The target is a bacterial helix-turn-helix transcriptional regulator.

Target sequence: MNPNENIVLTEAVFYTLLALHTPLHGYGIMQETKSMTGGRLVLSAGTLYGAISSMLDKGWIKALPGEEDSRRKEYVITDTGKQVARAELNRLHELVANGEKIINKTDIL

Starting binder sequence: MNFFDRFDEERFARAMDEFFDRYRERLLDEYRRRGEDDVTDDEIERELFYYFDEYFDEFLEGFLQ

Predicted complex (target, then binder):
């Protein structure tokens, strides 16, 4: 059994997964990830669509057969993608907790 | 690990950014031809993303060949 292949998501992948809890097209993902990070993270097209292609291949997101806008294809997170996002969030919580023990306190022998 | 899994995220990102840059040049030439020299960087980025949204499946299929 390999319950945790210690998968570490890039920042681009993680924020894209978060944004896709609501169906969005590529420009919308870029806008939402920029908004969530206060302008710090602005994904290039190559980075964004590379992440989309990887996540499609892994089954973490799916393309919608939407016809809302014939020029744009929407994506949305799958149940597998939600599990991946949850696992990453849990990993980040552990990192923060351990980091605070050491960085904010310097009394570890 | 299956090294014959053809998807290399970094190579894909580079290929897309190179294609993005070439299309940006064409789009800028088009705006210039129309006398629209005041187009903003945000407007250019929006148009480029819309283009990739429309043609993404075709680009991806060609890359995964």
């Amino acid at each position: 059994m390999n319950p945790n292949e210690n998968i570490v998501l890039t920042e681009a992948v993680f924020y894209t997964l978060l944004a896709l809890h609501t169906p969005l097209h590529g420009y919308g993902i870029m806008q939402e990830t920029k908004s969530m990070t206060g302008g710090r993270l602005v994904l290039s097209a190559g980075t964004l669509y590379g992440a989309i292609s990887s996540m499609l291949d892994k089954g973490w997101i799916k393309a919608l057969p939407g016809e809302e806008d014939s020029r744009r294809k929407e994506y949305v997170i799958t149940d597998t993608g939600k599990q991946v996002a949850r696992a990453e969030l849990n990993r980040l919580h552990e990192l923060v907790a351990n980091g605070e023990k050491i960085i904010n306190k310097t009394d570890i022998l | 690990m299956n090294f014959f899994d053809r998807f290399d995220e970094e190579r894909f990102a580079r290929a897309m950014d190179e294609f993005f840059d070439r299309y940006r040049e064409r789009l800028l030439d088009e705006y210039r031809r129309r006398g629209e020299d005041d187009v903003t960087d945000d407007e250019i980025e929006r148009e480029l993303f819309y283009y990739f949204d429309e043609y993404f499946d075709e680009f991806l299929e060609g890359f995964l060949q």

All structures and binding outcomes here are computed predictions, not measurements.

Step 1. Is the binder improved by F52Y and F56E?

Result: It appears not; predicted binding worsens. In the starting design, our first baseline, both phenylalanines sit in the second helix against target Y49, with F52 also meeting target A45 and F56 target S53. The variant cannot be placed reliably, but a hydroxyl and a negative charge may suit this packing poorly.

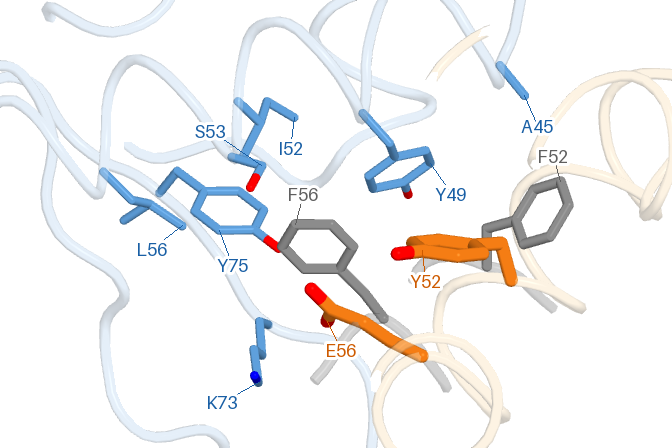
F52Y and F56E near target A45, Y49 and S53, with old side chains gray, new ones orange and target residues blue. Throughout, dashed lines are the polar contacts of just the one model drawn; the text goes by what most predictions agree on, which may be fewer bonds.

Step 2. What happens to binding with R46W and D53Q?

Result: It is predicted to get much weaker, and the pose becomes uncertain. In the baseline, binder R46 rests on target Y27, while binder D53 hydrogen-bonds to target Y49 and the G26 backbone. Longer, neutral glutamine may miss those bonds, though the bulky tryptophan could also be responsible.

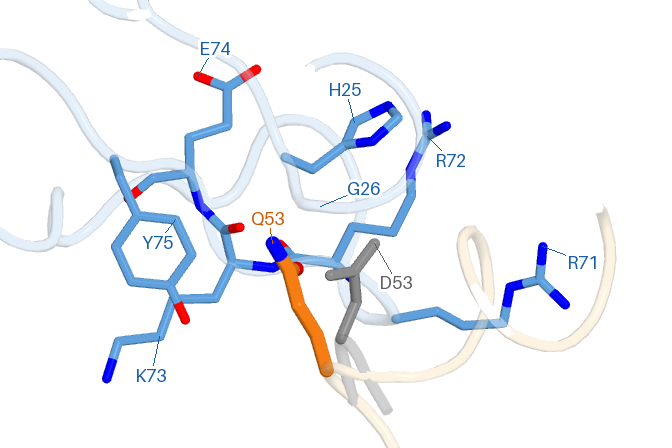
D53Q near target G26, K73 and Y75.

Step 3. Does F7Y with F49N make a stronger binder than the baseline?

Result: No, a weaker one is predicted, with no dependable pose. Binder F7, in the opening loop, touches target S53. Binder F49 nestles among target G26, Y27, M30, A45, L48 and Y49, a largely nonpolar pocket that small, polar asparagine probably fills badly.

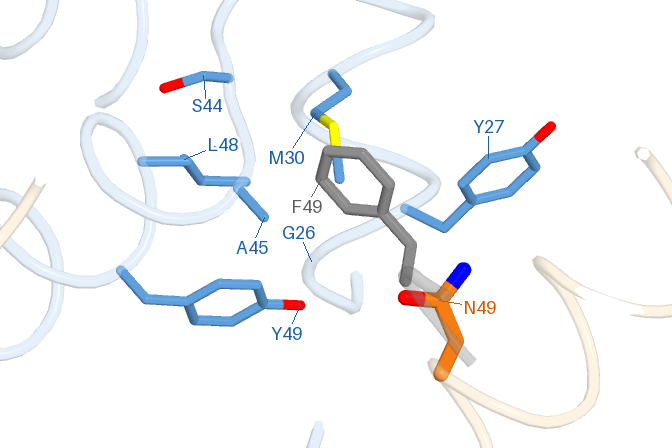
F49N among target Y27, M30, A45 and L48.

Step 4. Would F12Y, R46F and F49Y change how the binder holds the target?

Result: Yes, it is expected to bind more weakly. Binder F12, in the first helix, lies against target Y49 and G50. Both tyrosines add hydroxyls at packed sites, and R46F removes a charge beside target Y27. With the new contacts unresolved, none can be singled out.

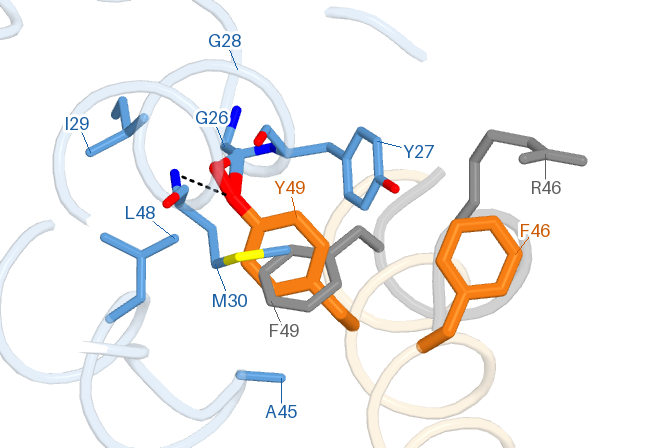
F49Y and R46F near target G26, Y27 and M30.

Step 5. Do M1S and F4M improve the binder?

Result: It appears so; predicted binding strengthens, and this becomes the baseline. Neither original loop residue keeps steady contact with the target. Nor does the new S1, but M4 settles against target D57, perhaps because flexible methionine fits where a rigid ring does not.

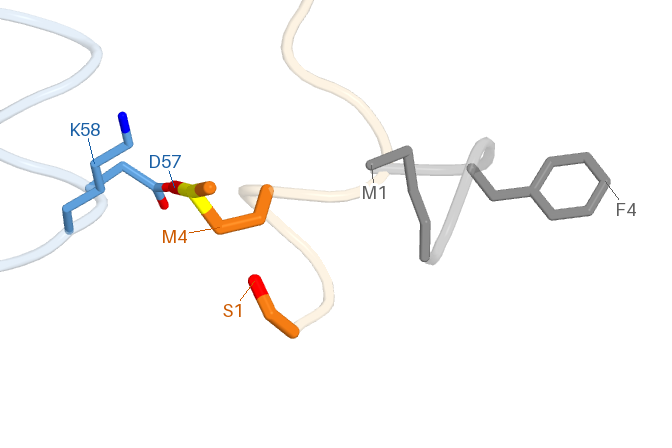
F4M and M1S, shown with target D57 and K58.

Step 6. What do F12A, F49D and F52R do to binding?

Result: Predicted binding drops sharply, and no clear pose emerges. The edits remove binder rings that all pack against target Y49. Alanine covers little surface, and burying charged aspartate in the nonpolar pocket is likely costly.

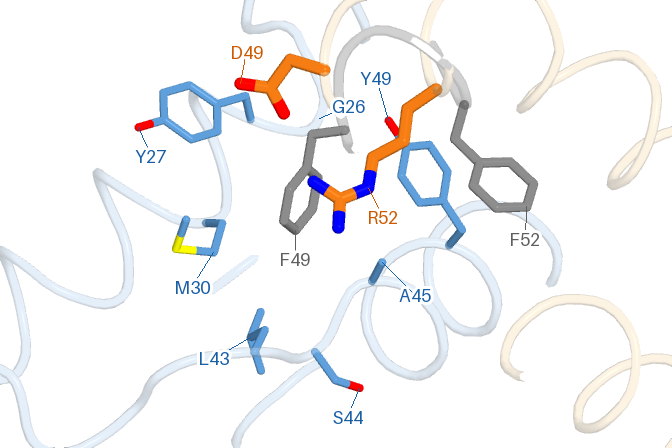
F49D and F52R near target M30, A45 and Y49.

Step 7. Is the variant with F3L and M4F stronger than the baseline?

Result: No, it is predicted to be weaker. Binder F3 only grazes target D57, and L3 makes no lasting contact. Restoring F4 loses the packing on target D57, and binder F7 leaves target S53. Together with step 5, this suggests methionine helps seat the loop.

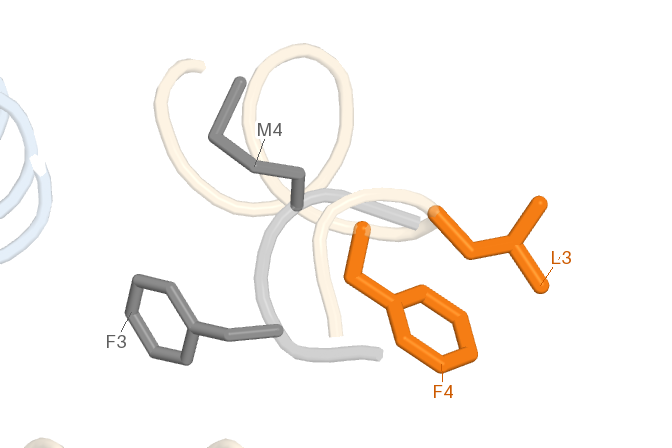
M4F and F3L, with no target residue close enough to draw.

Step 8. Would D53N, F56L and L60A make any difference to binding?

Result: Yes, it is modelled as far weaker, with an unreliable pose. Asparagine keeps the size of binder D53 but drops its charge and replaces an acceptor with a donor, possibly upsetting the bonds to target G26 and Y49. The other edits shrink F56, on target Y49 and S53, and L60, which brushes target S53.

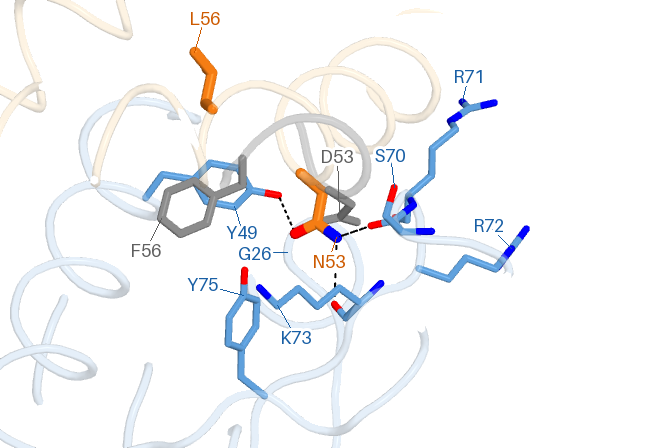
D53N and F56L near target G26, Y49 and K73.

Step 9. Is the binder helped by F3M and F49L?

Result: It appears not; predicted binding worsens greatly, and placement is uncertain. Binder F3 is marginal to the interface, so suspicion falls on F49L. Leucine is hydrophobic but lacks the broad, flat ring that spans the pocket.

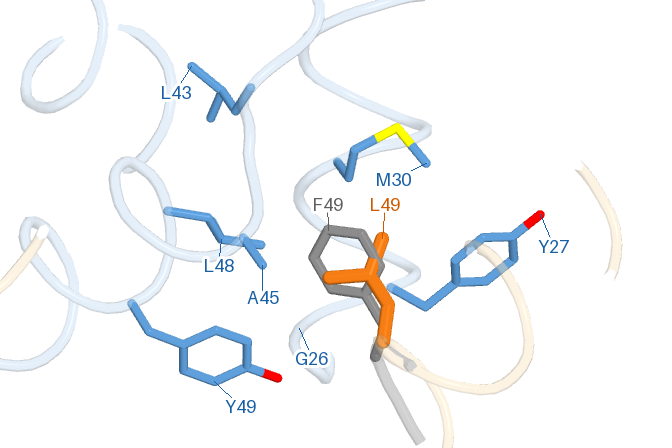
F49L among target Y27, M30, L48 and Y49.

Step 10. How does binding respond to D17Q and D53E?

Result: It gets much weaker in the prediction, which settles on no pose. Both binder aspartates hydrogen-bond to the target backbone, D17 from the first helix to G46, and D53 to G26. Each replacement is a carbon longer and may overshoot, even where the charge is kept.

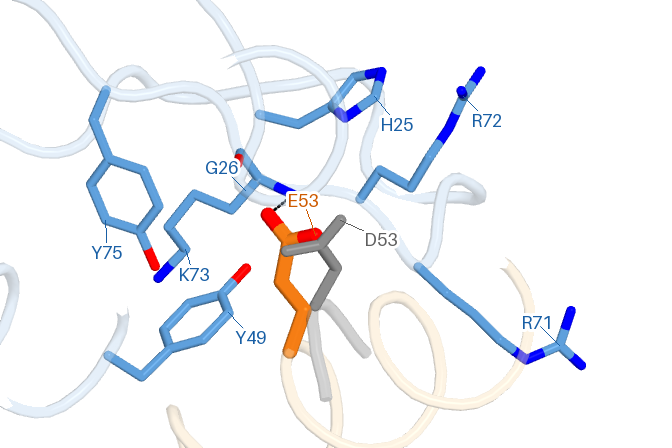
D53E near target G26, Y49 and K73.

Step 11. Does the variant with D17E and F20W bind more strongly than the baseline?

Result: No, more weakly, according to the model. Binder D17 bonds to target G46, and F20 rests on neighboring target A45. The new contacts are unclear, but this stretch of small target residues may not accommodate larger side chains.

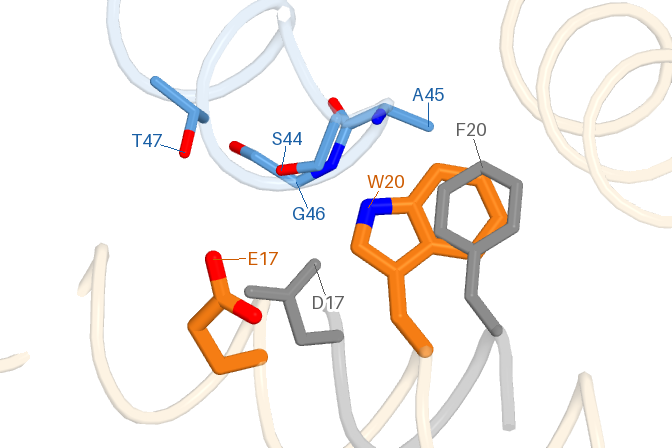
D17E and F20W near target S44, A45 and G46.

Step 12. Would E45I and F49I alter binding?

Result: Yes, a large loss is predicted, without a trustworthy pose. Binder E45 has no steady target partner, whereas F49 fills the pocket. Isoleucine branches close to the backbone and probably cannot follow the ring's reach.

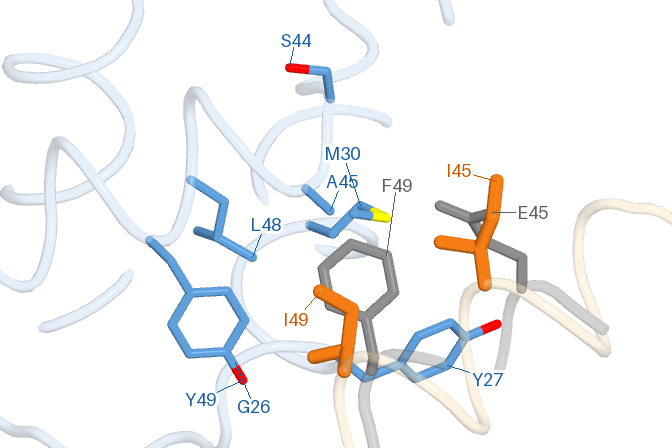
F49I and E45I near target Y27, M30 and A45.

Step 13. Is the binder improved by D42E and F56L?

Result: It appears so; predicted binding rises, and both edits join the baseline. In the second helix, binder D42 has no steady contact, but the longer E42 hydrogen-bonds to target Y27. Binder L56 keeps the packing on target Y49 while giving up S53. Leucine is tolerated here, so the loss in step 8 more likely involves D53N or L60A.

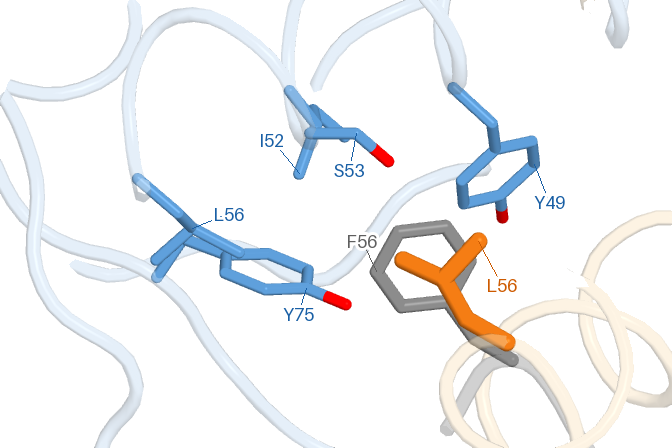
F56L near target Y49, I52 and S53.

Step 14. What happens to binding with F49I alone?

Result: Predicted binding falls steeply, and the pose is no longer dependable. In the baseline, binder F49 packs on target Y27, M30, A45, L48 and Y49, and its backbone hydrogen-bonds to that Y49. This isolated edit shows that hydrophobicity is not enough; the ring's size and shape seem to matter.

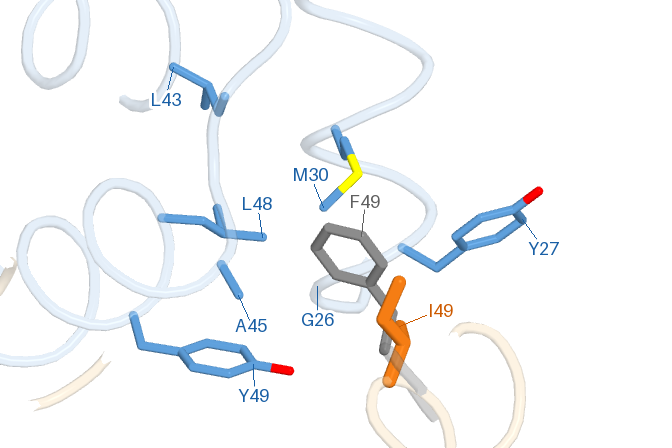
F49I among target Y27, M30, A45 and Y49.

Step 15. Is the F20V variant a stronger binder than the baseline?

Result: No, it is predicted to be far weaker, with no settled pose. Binder F20 touches only target A45, yet it matters. Valine may be too short to cover that residue, or may support the binder's helices less well.

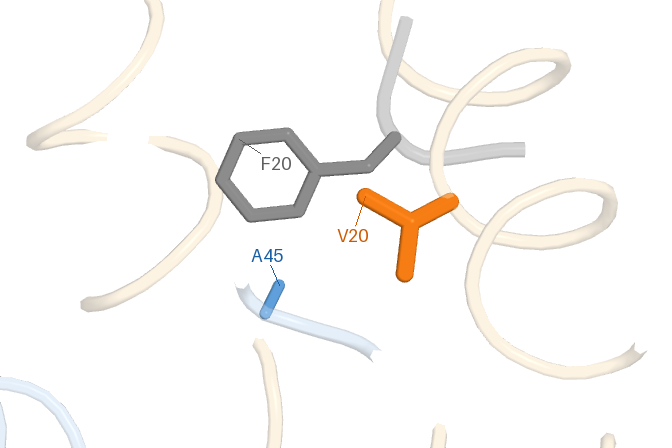
F20V beside target A45.

Step 16. Would D53S and D57W leave the binder binding any differently?

Result: Yes, much more weakly in the model, and in no clear position. Serine is probably too short to reproduce binder D53's bonds to target G26 and Y49. Tryptophan cannot form binder D57's salt bridge with target K73, and adds bulk.

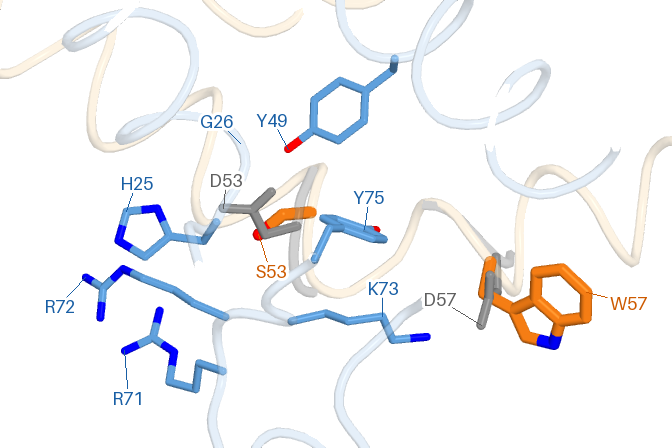
D53S and D57W near target G26, Y49 and K73.

Step 17. Do E42K and Y55W make the binder better?

Result: It appears not; computed binding worsens greatly, leaving the pose unresolved. Lysine reverses the charge of binder E42 and cannot accept a hydrogen bond from target Y27. Binder Y55 only skims target R71, though enlarging it may also contribute.

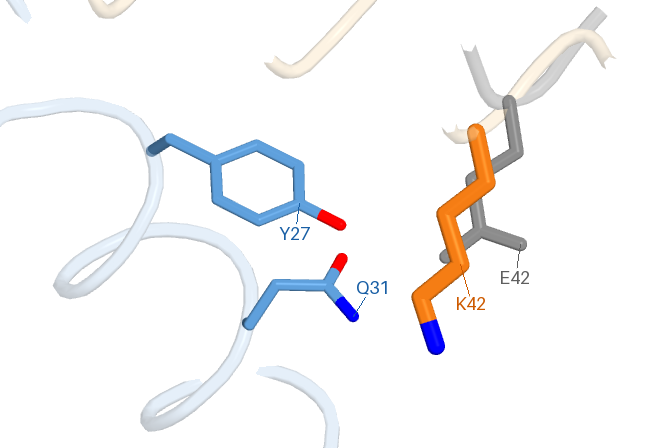
E42K near target Y27 and Q31.

Step 18. What happens to binding if we go with R24F?

Result: It is predicted to improve, giving a new baseline. Neither side chain at this first-helix position steadily touches the target. Elsewhere, binder D53 gains a hydrogen bond to target Y75 and leaves target R72, while binder M16 leaves target G46. The effect seems indirect, and the contacts do not establish its cause.

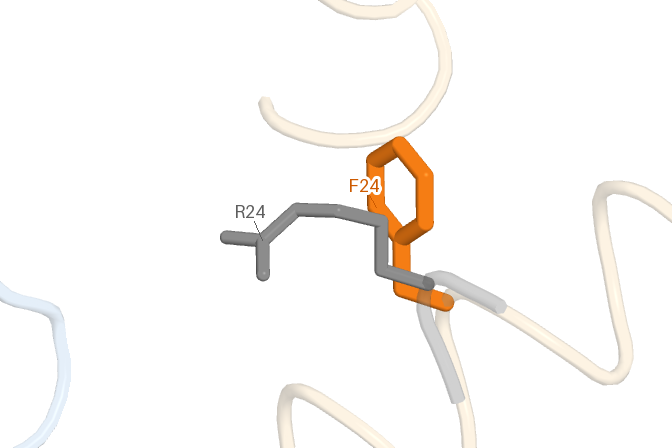
R24F, with no target residue near enough to draw.

Step 19. Is the variant with F3K, A15L and D57P stronger than the baseline?

Result: Yes, it is predicted to be stronger, and all three edits are kept. None of the new residues holds a target contact, and binder D57 by now only brushes target K73. However, binder M4 regains target D57, F7 regains target S53, and E9 hydrogen-bonds to the target A51 backbone. The binder's opening segment may sit better, though no single edit can be credited.

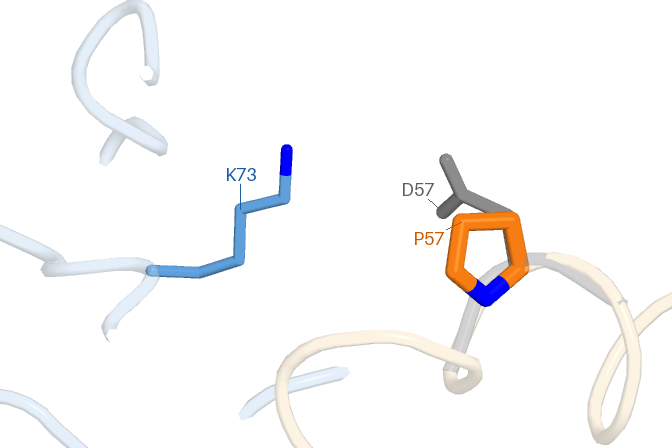
D57P near target K73.

The design from step 19 is the best overall, with a confidently modelled interface and far better predicted binding than the start.

Final binder sequence: SNKMDRFDEERFARLMDEFFDRYFERLLDEYRRRGEDDVTDEEIERELFYYFDEYLPEFLEGFLQ

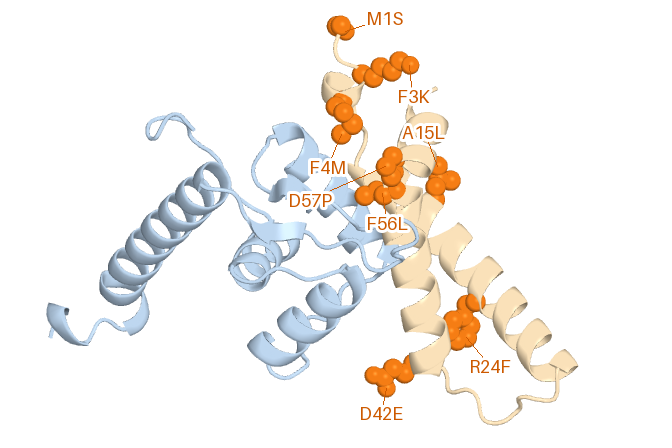
The final complex, with the target pale blue, the binder pale orange and side chains that differ from the start as orange spheres.

The predictions favor phenylalanine at binder position 49, in the pocket lined by target Y27, M30, A45, L48 and Y49, and another at 20 over target A45; single edits support both. They also favor short aspartates at binder 53, bonding to target G26, Y49 and Y75, and at 17, bonding to target S44 and G46, although these were only edited in combination.

Around those anchors, the favored binder packs nonpolar F12, M16, F52 and L56 over target Y49 and G50, reaches target Y27 with glutamate at 42, and rests methionine at 4 on target D57. The early salt bridge from binder D57 appears dispensable. The predictions argue against aliphatic, polar or charged replacements for binder F49, shrinking F20, and changing the length or charge of the two anchoring aspartates.